# Side-chain changes in a minibinder against a Rhizopus chromo domain-containing protein

The target is a chromo domain-containing protein from Rhizopus.

Target sequence: MIDTPEFICSHRRIENGEVLYQVKWIGYDCEDTTWEPENVVQEEWPELLQAYLDDIKRNAPSKMYDFKSSQQEQSDALFEYLESIEDWEEAVDEIVYMEKCKVPGYLVYVKWKDGTCSVHHSSQVNERCPQKMIDFYEKHLVKTPLSKQ

Starting minibinder: QKKVSKEEKKKNVKKFIEILKYIKENNKDPEDIEQLLDLYKVFKDNYGDESDEELKEAIEELIQ

All structures and binding outcomes here are computed, and would take experiments to confirm.

## Round 1: Leu39

By the model's reckoning, phenylalanine in place of Leu39 gives a far stronger binder than the starting design. On the binder's second helix, leucine rests against the target's Asn126, Pro130 and Met133. Phenylalanine keeps these and also reaches Ile134 and Tyr137, so the larger ring probably fills this mostly hydrophobic patch better.

The pose shifts too. Binder Ile19 trades target Ile134 for Val142, and binder Ile23 and Asp32 meet target Leu141, while the binder's Lys15 and Tyr22 give up some packing. This variant becomes the parent sequence.

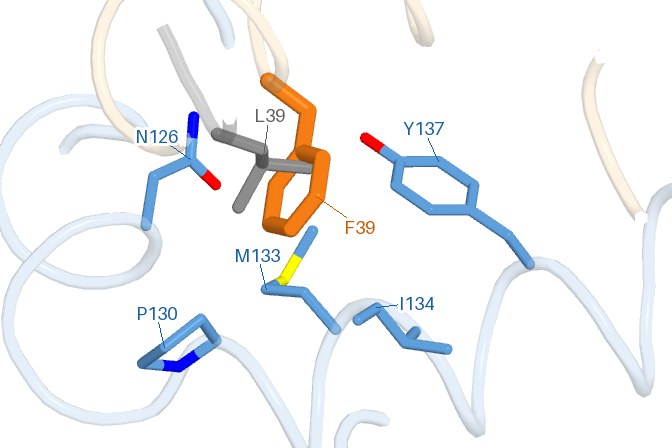
Phenylalanine (orange) in place of Leu39 (gray), with target Asn126, Pro130, Met133, Ile134 and Tyr137 in blue. Only one of the repeated predictions is pictured each time, with dashes for its possible hydrogen bonds; the description keeps to bonds found in a majority of the models.

## Round 2: Gln35 and Phe39

With lysine in place of Gln35 and isoleucine in place of Phe39, the binder should bind far less avidly than the parent sequence. Gln35 ordinarily contacts the target's Tyr106 and Tyr137, but this variant has no reliable placement. Losing the ring or crowding a charge against those tyrosines could be responsible. Neither change is kept.

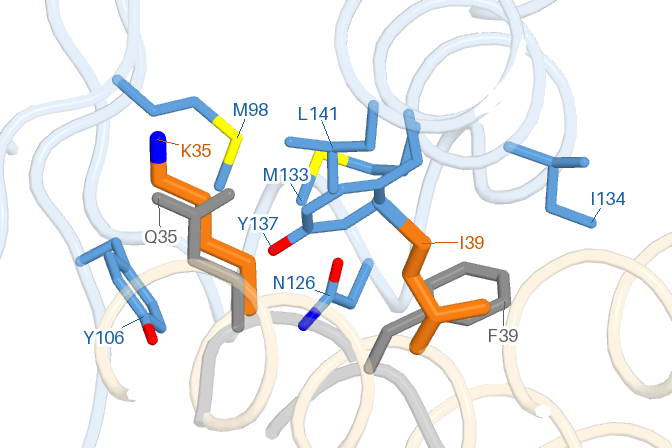
Lysine in place of Gln35 and isoleucine in place of Phe39, near target Tyr106, Met133 and Tyr137.

## Round 3: Gln1 and Leu36

Aspartate in place of Gln1, with phenylalanine in place of Leu36, is expected to weaken binding greatly. In the parent sequence, Gln1 only grazes target Glu86, while Leu36 sits against target Tyr137 and Leu141. No convincing complex emerges, so crowding by the ring and repulsion from Glu86 are only guesses. Both changes are dropped.

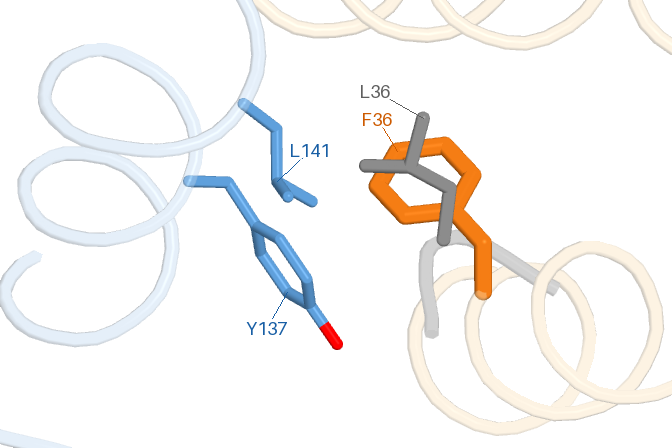
Phenylalanine in place of Leu36, beside target Tyr137 and Leu141.

## Round 4: Phe39 and Tyr47

The variant with glutamine in place of Phe39 and glycine in place of Tyr47 is likely to bind far less avidly than the parent sequence. Both original rings touch target Pro130, and the variant's position on the target is uncertain. Lost hydrophobic packing is a plausible cause, and glycine may also loosen the helix. The parent sequence stays.

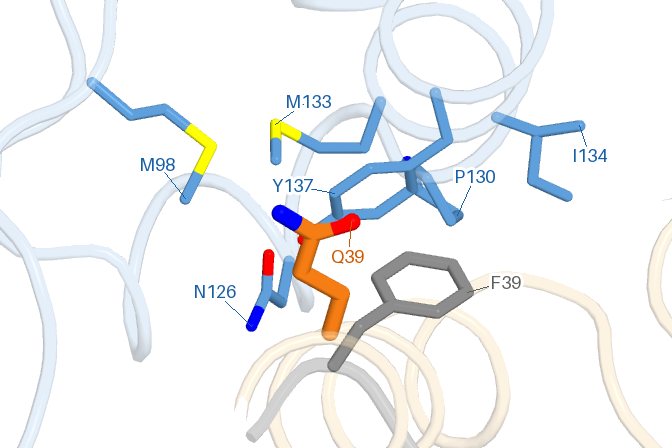
Glutamine in place of Phe39, overlaid on the earlier pose, with target Pro130, Met133, Ile134 and Tyr137.

## Round 5: Gln35 and Asn46

With methionine in place of both Gln35 and Asn46, the modelled complex seems about as tightly bound as before. Met35 lies against the target's Met98, Tyr106 and Tyr137, and Met46 leans on target Glu127, which asparagine hardly reaches. However, binder Phe43 loses target Pro130, perhaps offsetting the gains. Neither change carries forward.

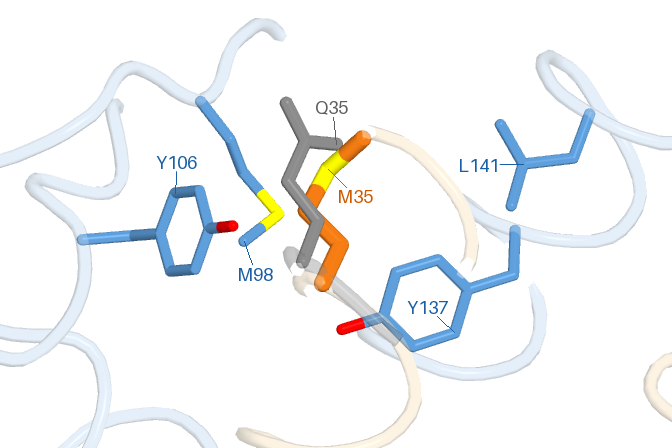
Methionine in place of Gln35, among target Met98, Tyr106, Tyr137 and Leu141.

## Round 6: Ile23 and Leu36

Tyrosine in place of Ile23, with methionine in place of Leu36, makes for a much worse predicted binder. The original side chains converge on target Leu141, one from each helix. Their replacements may fit that shared space poorly, though there is no trustworthy pose to check. The pair is discarded.

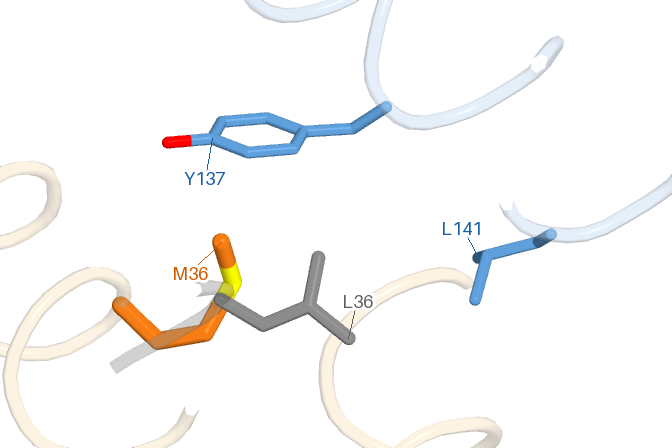
Methionine in place of Leu36, next to target Tyr137 and Leu141.

## Round 7: Asn12 and Lys15

By the model's reckoning, leucine in place of Asn12, with arginine in place of Lys15, gives a stronger binder than the parent sequence. Both sit on the first helix. Leu12 keeps asparagine's contacts with target Gln131 and Ile134 and adds Pro130. Arg15 keeps lysine's packing on target Ile134 and its salt bridge to Asp135, and also bridges to Glu138.

Leucine plausibly suits the nonpolar surface, and arginine's broad charged group can span neighbouring acids, but their contributions cannot be separated here. Both enter the new parent sequence.

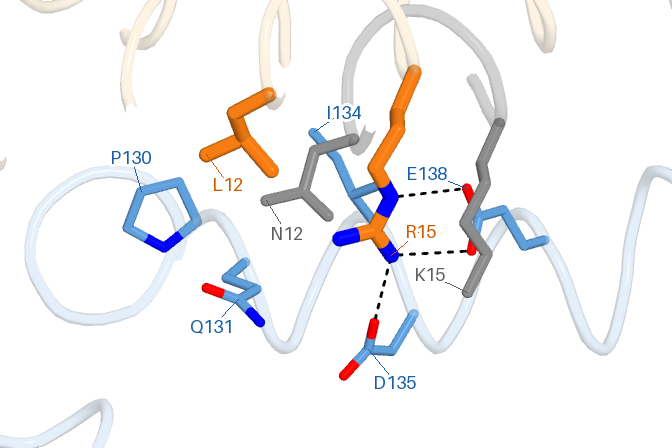
Leucine in place of Asn12 and arginine in place of Lys15, with target Pro130, Gln131, Ile134, Asp135 and Glu138.

## Round 8: Gln1

The binder with proline in place of Gln1 should bind about as avidly as the parent sequence. Only a glancing contact with target Glu86 disappears, which suggests it contributes little. Gln1 stays.

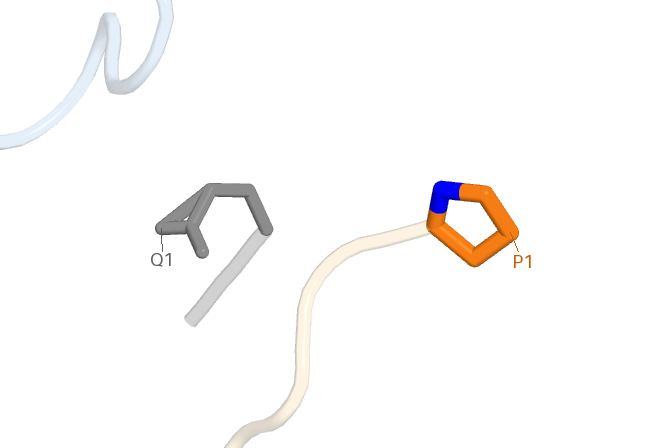
Proline in place of Gln1, with the old binder overlaid on the new pose and no target residue close enough to draw.

## Round 9: Lys10 and Gln35

Glutamate in place of Lys10, with methionine in place of Gln35, is expected to leave binding much as it is. Position 10 makes no lasting target contact with either charge. Met35 adds packing on target Met98 and Tyr137 but lacks glutamine's backbone hydrogen bond with Tyr137, possibly an even trade. Neither is adopted.

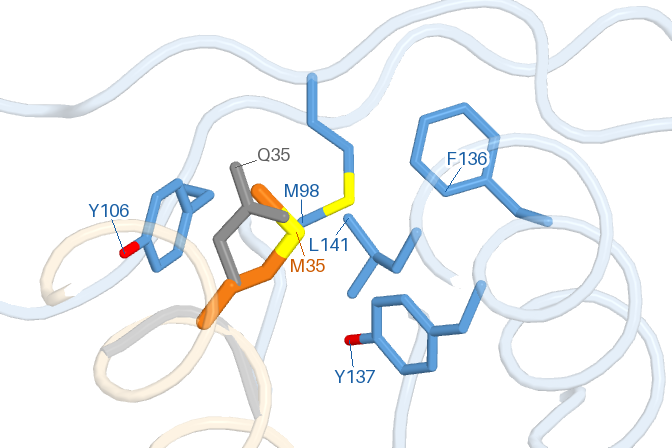
Methionine in place of Gln35, with target Met98, Tyr106, Phe136, Tyr137 and Leu141.

## Round 10: Ile19

The variant with arginine in place of Ile19 is likely to bind far less avidly than the parent sequence. Isoleucine nestles against the target's Tyr137, Glu138 and Val142, whereas arginine yields no dependable pose. Despite the nearby acid, this spot seems to need compact hydrophobic packing more than a positive charge. Ile19 is retained.

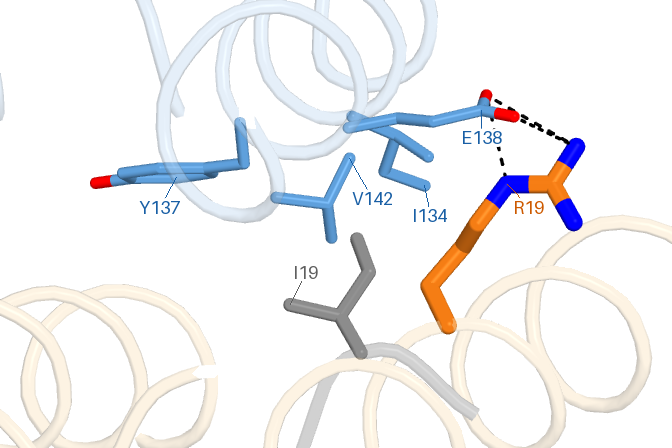
Arginine in place of Ile19, with target Ile134, Tyr137, Glu138 and Val142.

## Round 11: Glu34

With lysine in place of Glu34, the modelled complex seems about as tightly bound. The salt bridge to target Lys100 goes, and the new lysine merely brushes target Tyr106. Binder Glu31 pairs with Lys100 instead, which may explain why the charge reversal is tolerated. The parent sequence is unchanged.

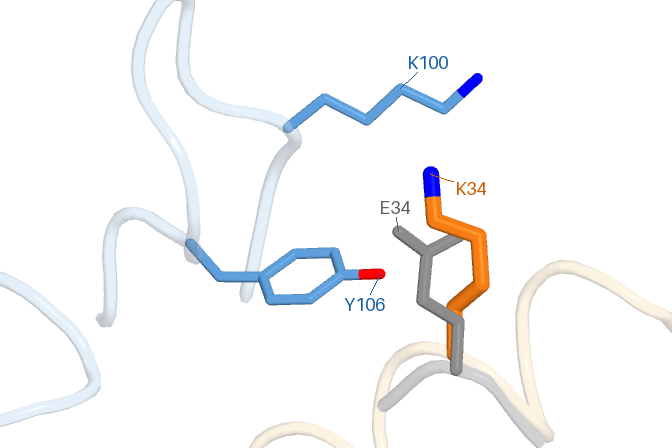
Lysine in place of Glu34, near target Lys100 and Tyr106.

## Round 12: Phe39

Histidine in place of Phe39 makes for a far worse predicted binder. It still touches target Met133 and Tyr137 and hydrogen-bonds to the latter, but loses Asn126, Pro130 and Ile134. Binder Gln35 also loses its backbone hydrogen bonds with target Tyr106 and Tyr137, and binder Asp38 its bond to target Ser122. A smaller, polar ring apparently cannot cover this patch, so Phe39 stays.

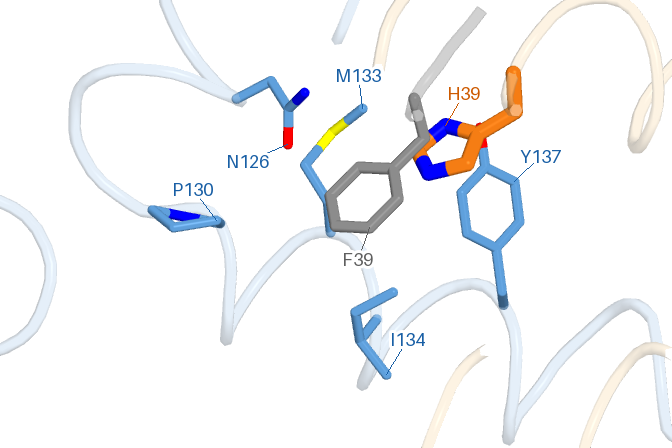
Histidine in place of Phe39, with target Asn126, Pro130, Met133, Ile134 and Tyr137.

## Round 13: Gln1 and Glu34

By the model's reckoning, proline in place of Gln1, with aspartate in place of Glu34, gives about as good a binder as the parent sequence. Position 1 still skims target Glu86. The shorter acid keeps the salt bridge to target Lys100 and adds a hydrogen bond to target Tyr106, without evident benefit. Neither change is kept.

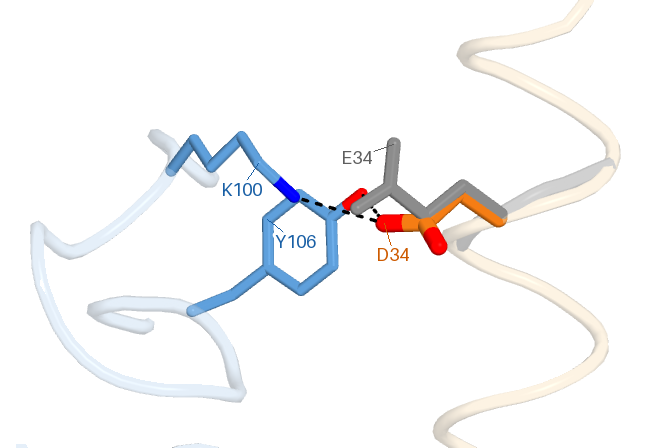
Aspartate in place of Glu34, beside target Lys100 and Tyr106.

## Round 14: Asn26

The binder with tyrosine in place of Asn26 should bind about as avidly as the parent sequence. Neither side chain engages the target consistently from this first-helix position, so the ring presumably has little to grip. Asn26 remains.

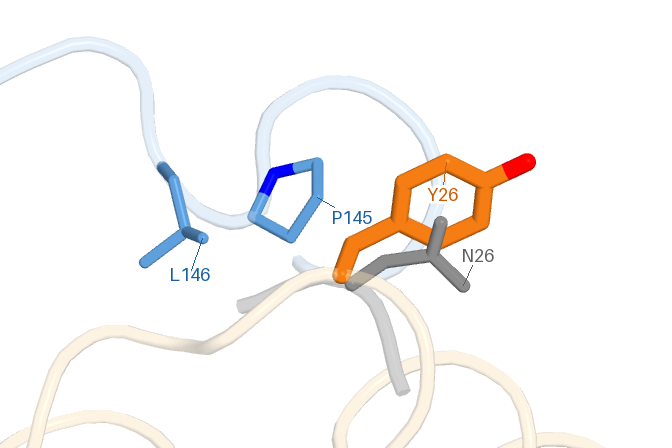
Tyrosine in place of Asn26, with target Pro145 and Leu146.

## Round 15: Gln35 and Asn46

Methionine in place of Gln35, with glutamine in place of Asn46, is expected to leave binding roughly as is. Met35 again exchanges a hydrogen bond for packing. The longer Gln46 rests on target Glu127 and hydrogen-bonds to its backbone, and the contacts do not explain why this brings no gain. The parent sequence stands.

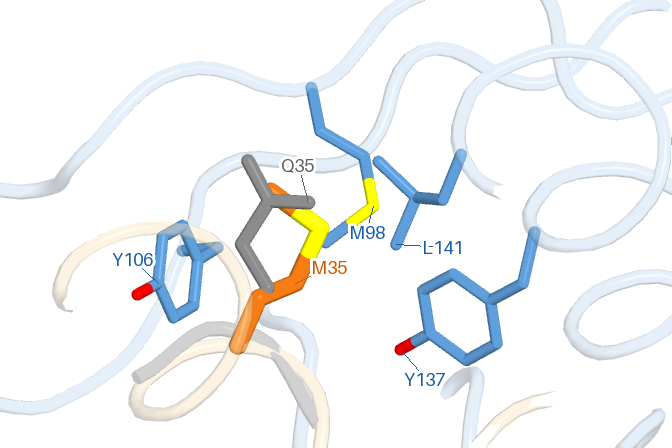
Methionine in place of Gln35, near target Met98, Tyr106, Tyr137 and Leu141.

## Round 16: Asn46

The variant with threonine in place of Asn46 is likely to bind about as well as the parent sequence. It gives up only a faint touch on target Glu127, consistent with a peripheral position. The change is not kept.

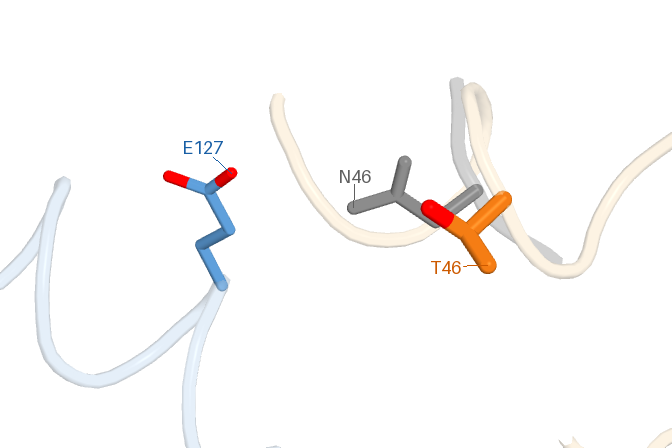
Threonine in place of Asn46, near target Glu127.

## Round 17: Val42 and Asn46

With serine in place of Val42 and glutamine in place of Asn46, the modelled complex seems about as tightly bound. Serine scarcely reaches target Asn126 and Glu127, where valine sits. Gln46 now leans on Glu127, and binder Gln35 meets target Met98, which may compensate. Neither change is adopted.

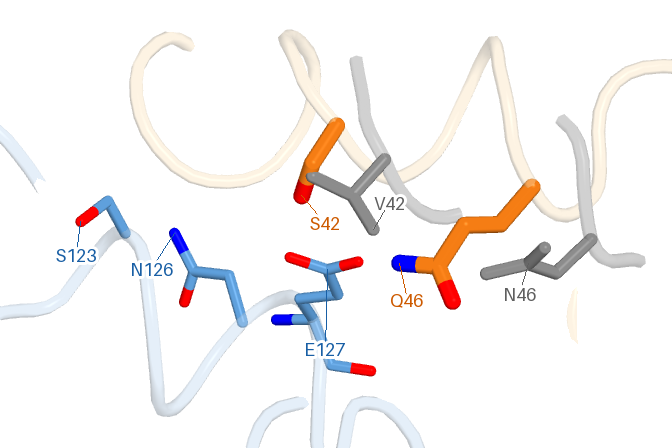
Serine in place of Val42 and glutamine in place of Asn46, with target Ser123, Asn126 and Glu127.

## What this target wants from a binder

The best design comes from round 7 and carries Leu12, Arg15 and Phe39. It is predicted to bind far better than the start, with a confidently modelled interface.

Final sequence: QKKVSKEEKKKLVKRFIEILKYIKENNKDPEDIEQLLDFYKVFKDNYGDESDEELKEAIEELIQ

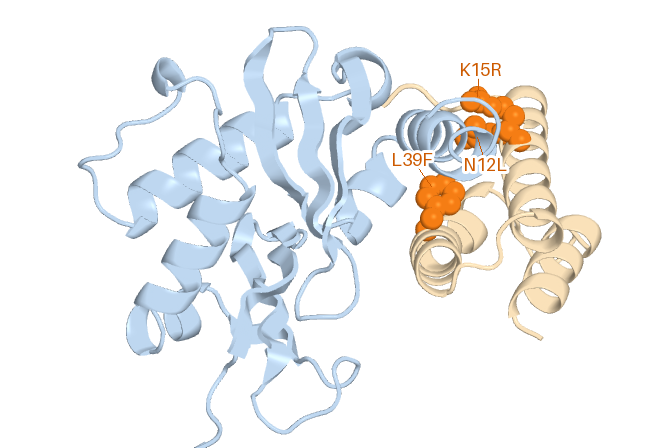
The final complex, with the target pale blue, the binder pale orange and the changed side chains as orange spheres.

The predictions favor hydrophobic coverage of the target's helical surface from Pro130 to Val142. The clearest preferences are phenylalanine at binder position 39 and a compact nonpolar residue, isoleucine, at 19. The binder's Ile23 and Leu36 cover target Leu141, and its Phe43 and Tyr47 cover target Pro130, though none is tested alone. Leucine at 12 and arginine at 15 are favored as a pair, with the arginine facing target Asp135 and Glu138.

Binder Tyr22, Gln35 and Asp38 supply hydrogen bonds, and an acid at 34 or 31 can pair with target Lys100. The changes tried at binder positions 10, 26, 34, 42 and 46 look neutral, as does methionine at 35, though several appear only in pairs.

The predictions argue against charged or polar residues in the hydrophobic centre, particularly arginine at 19 and histidine at 39. They also disfavor every paired change tried that replaces Leu36 or Phe39, although the accompanying changes may share the blame.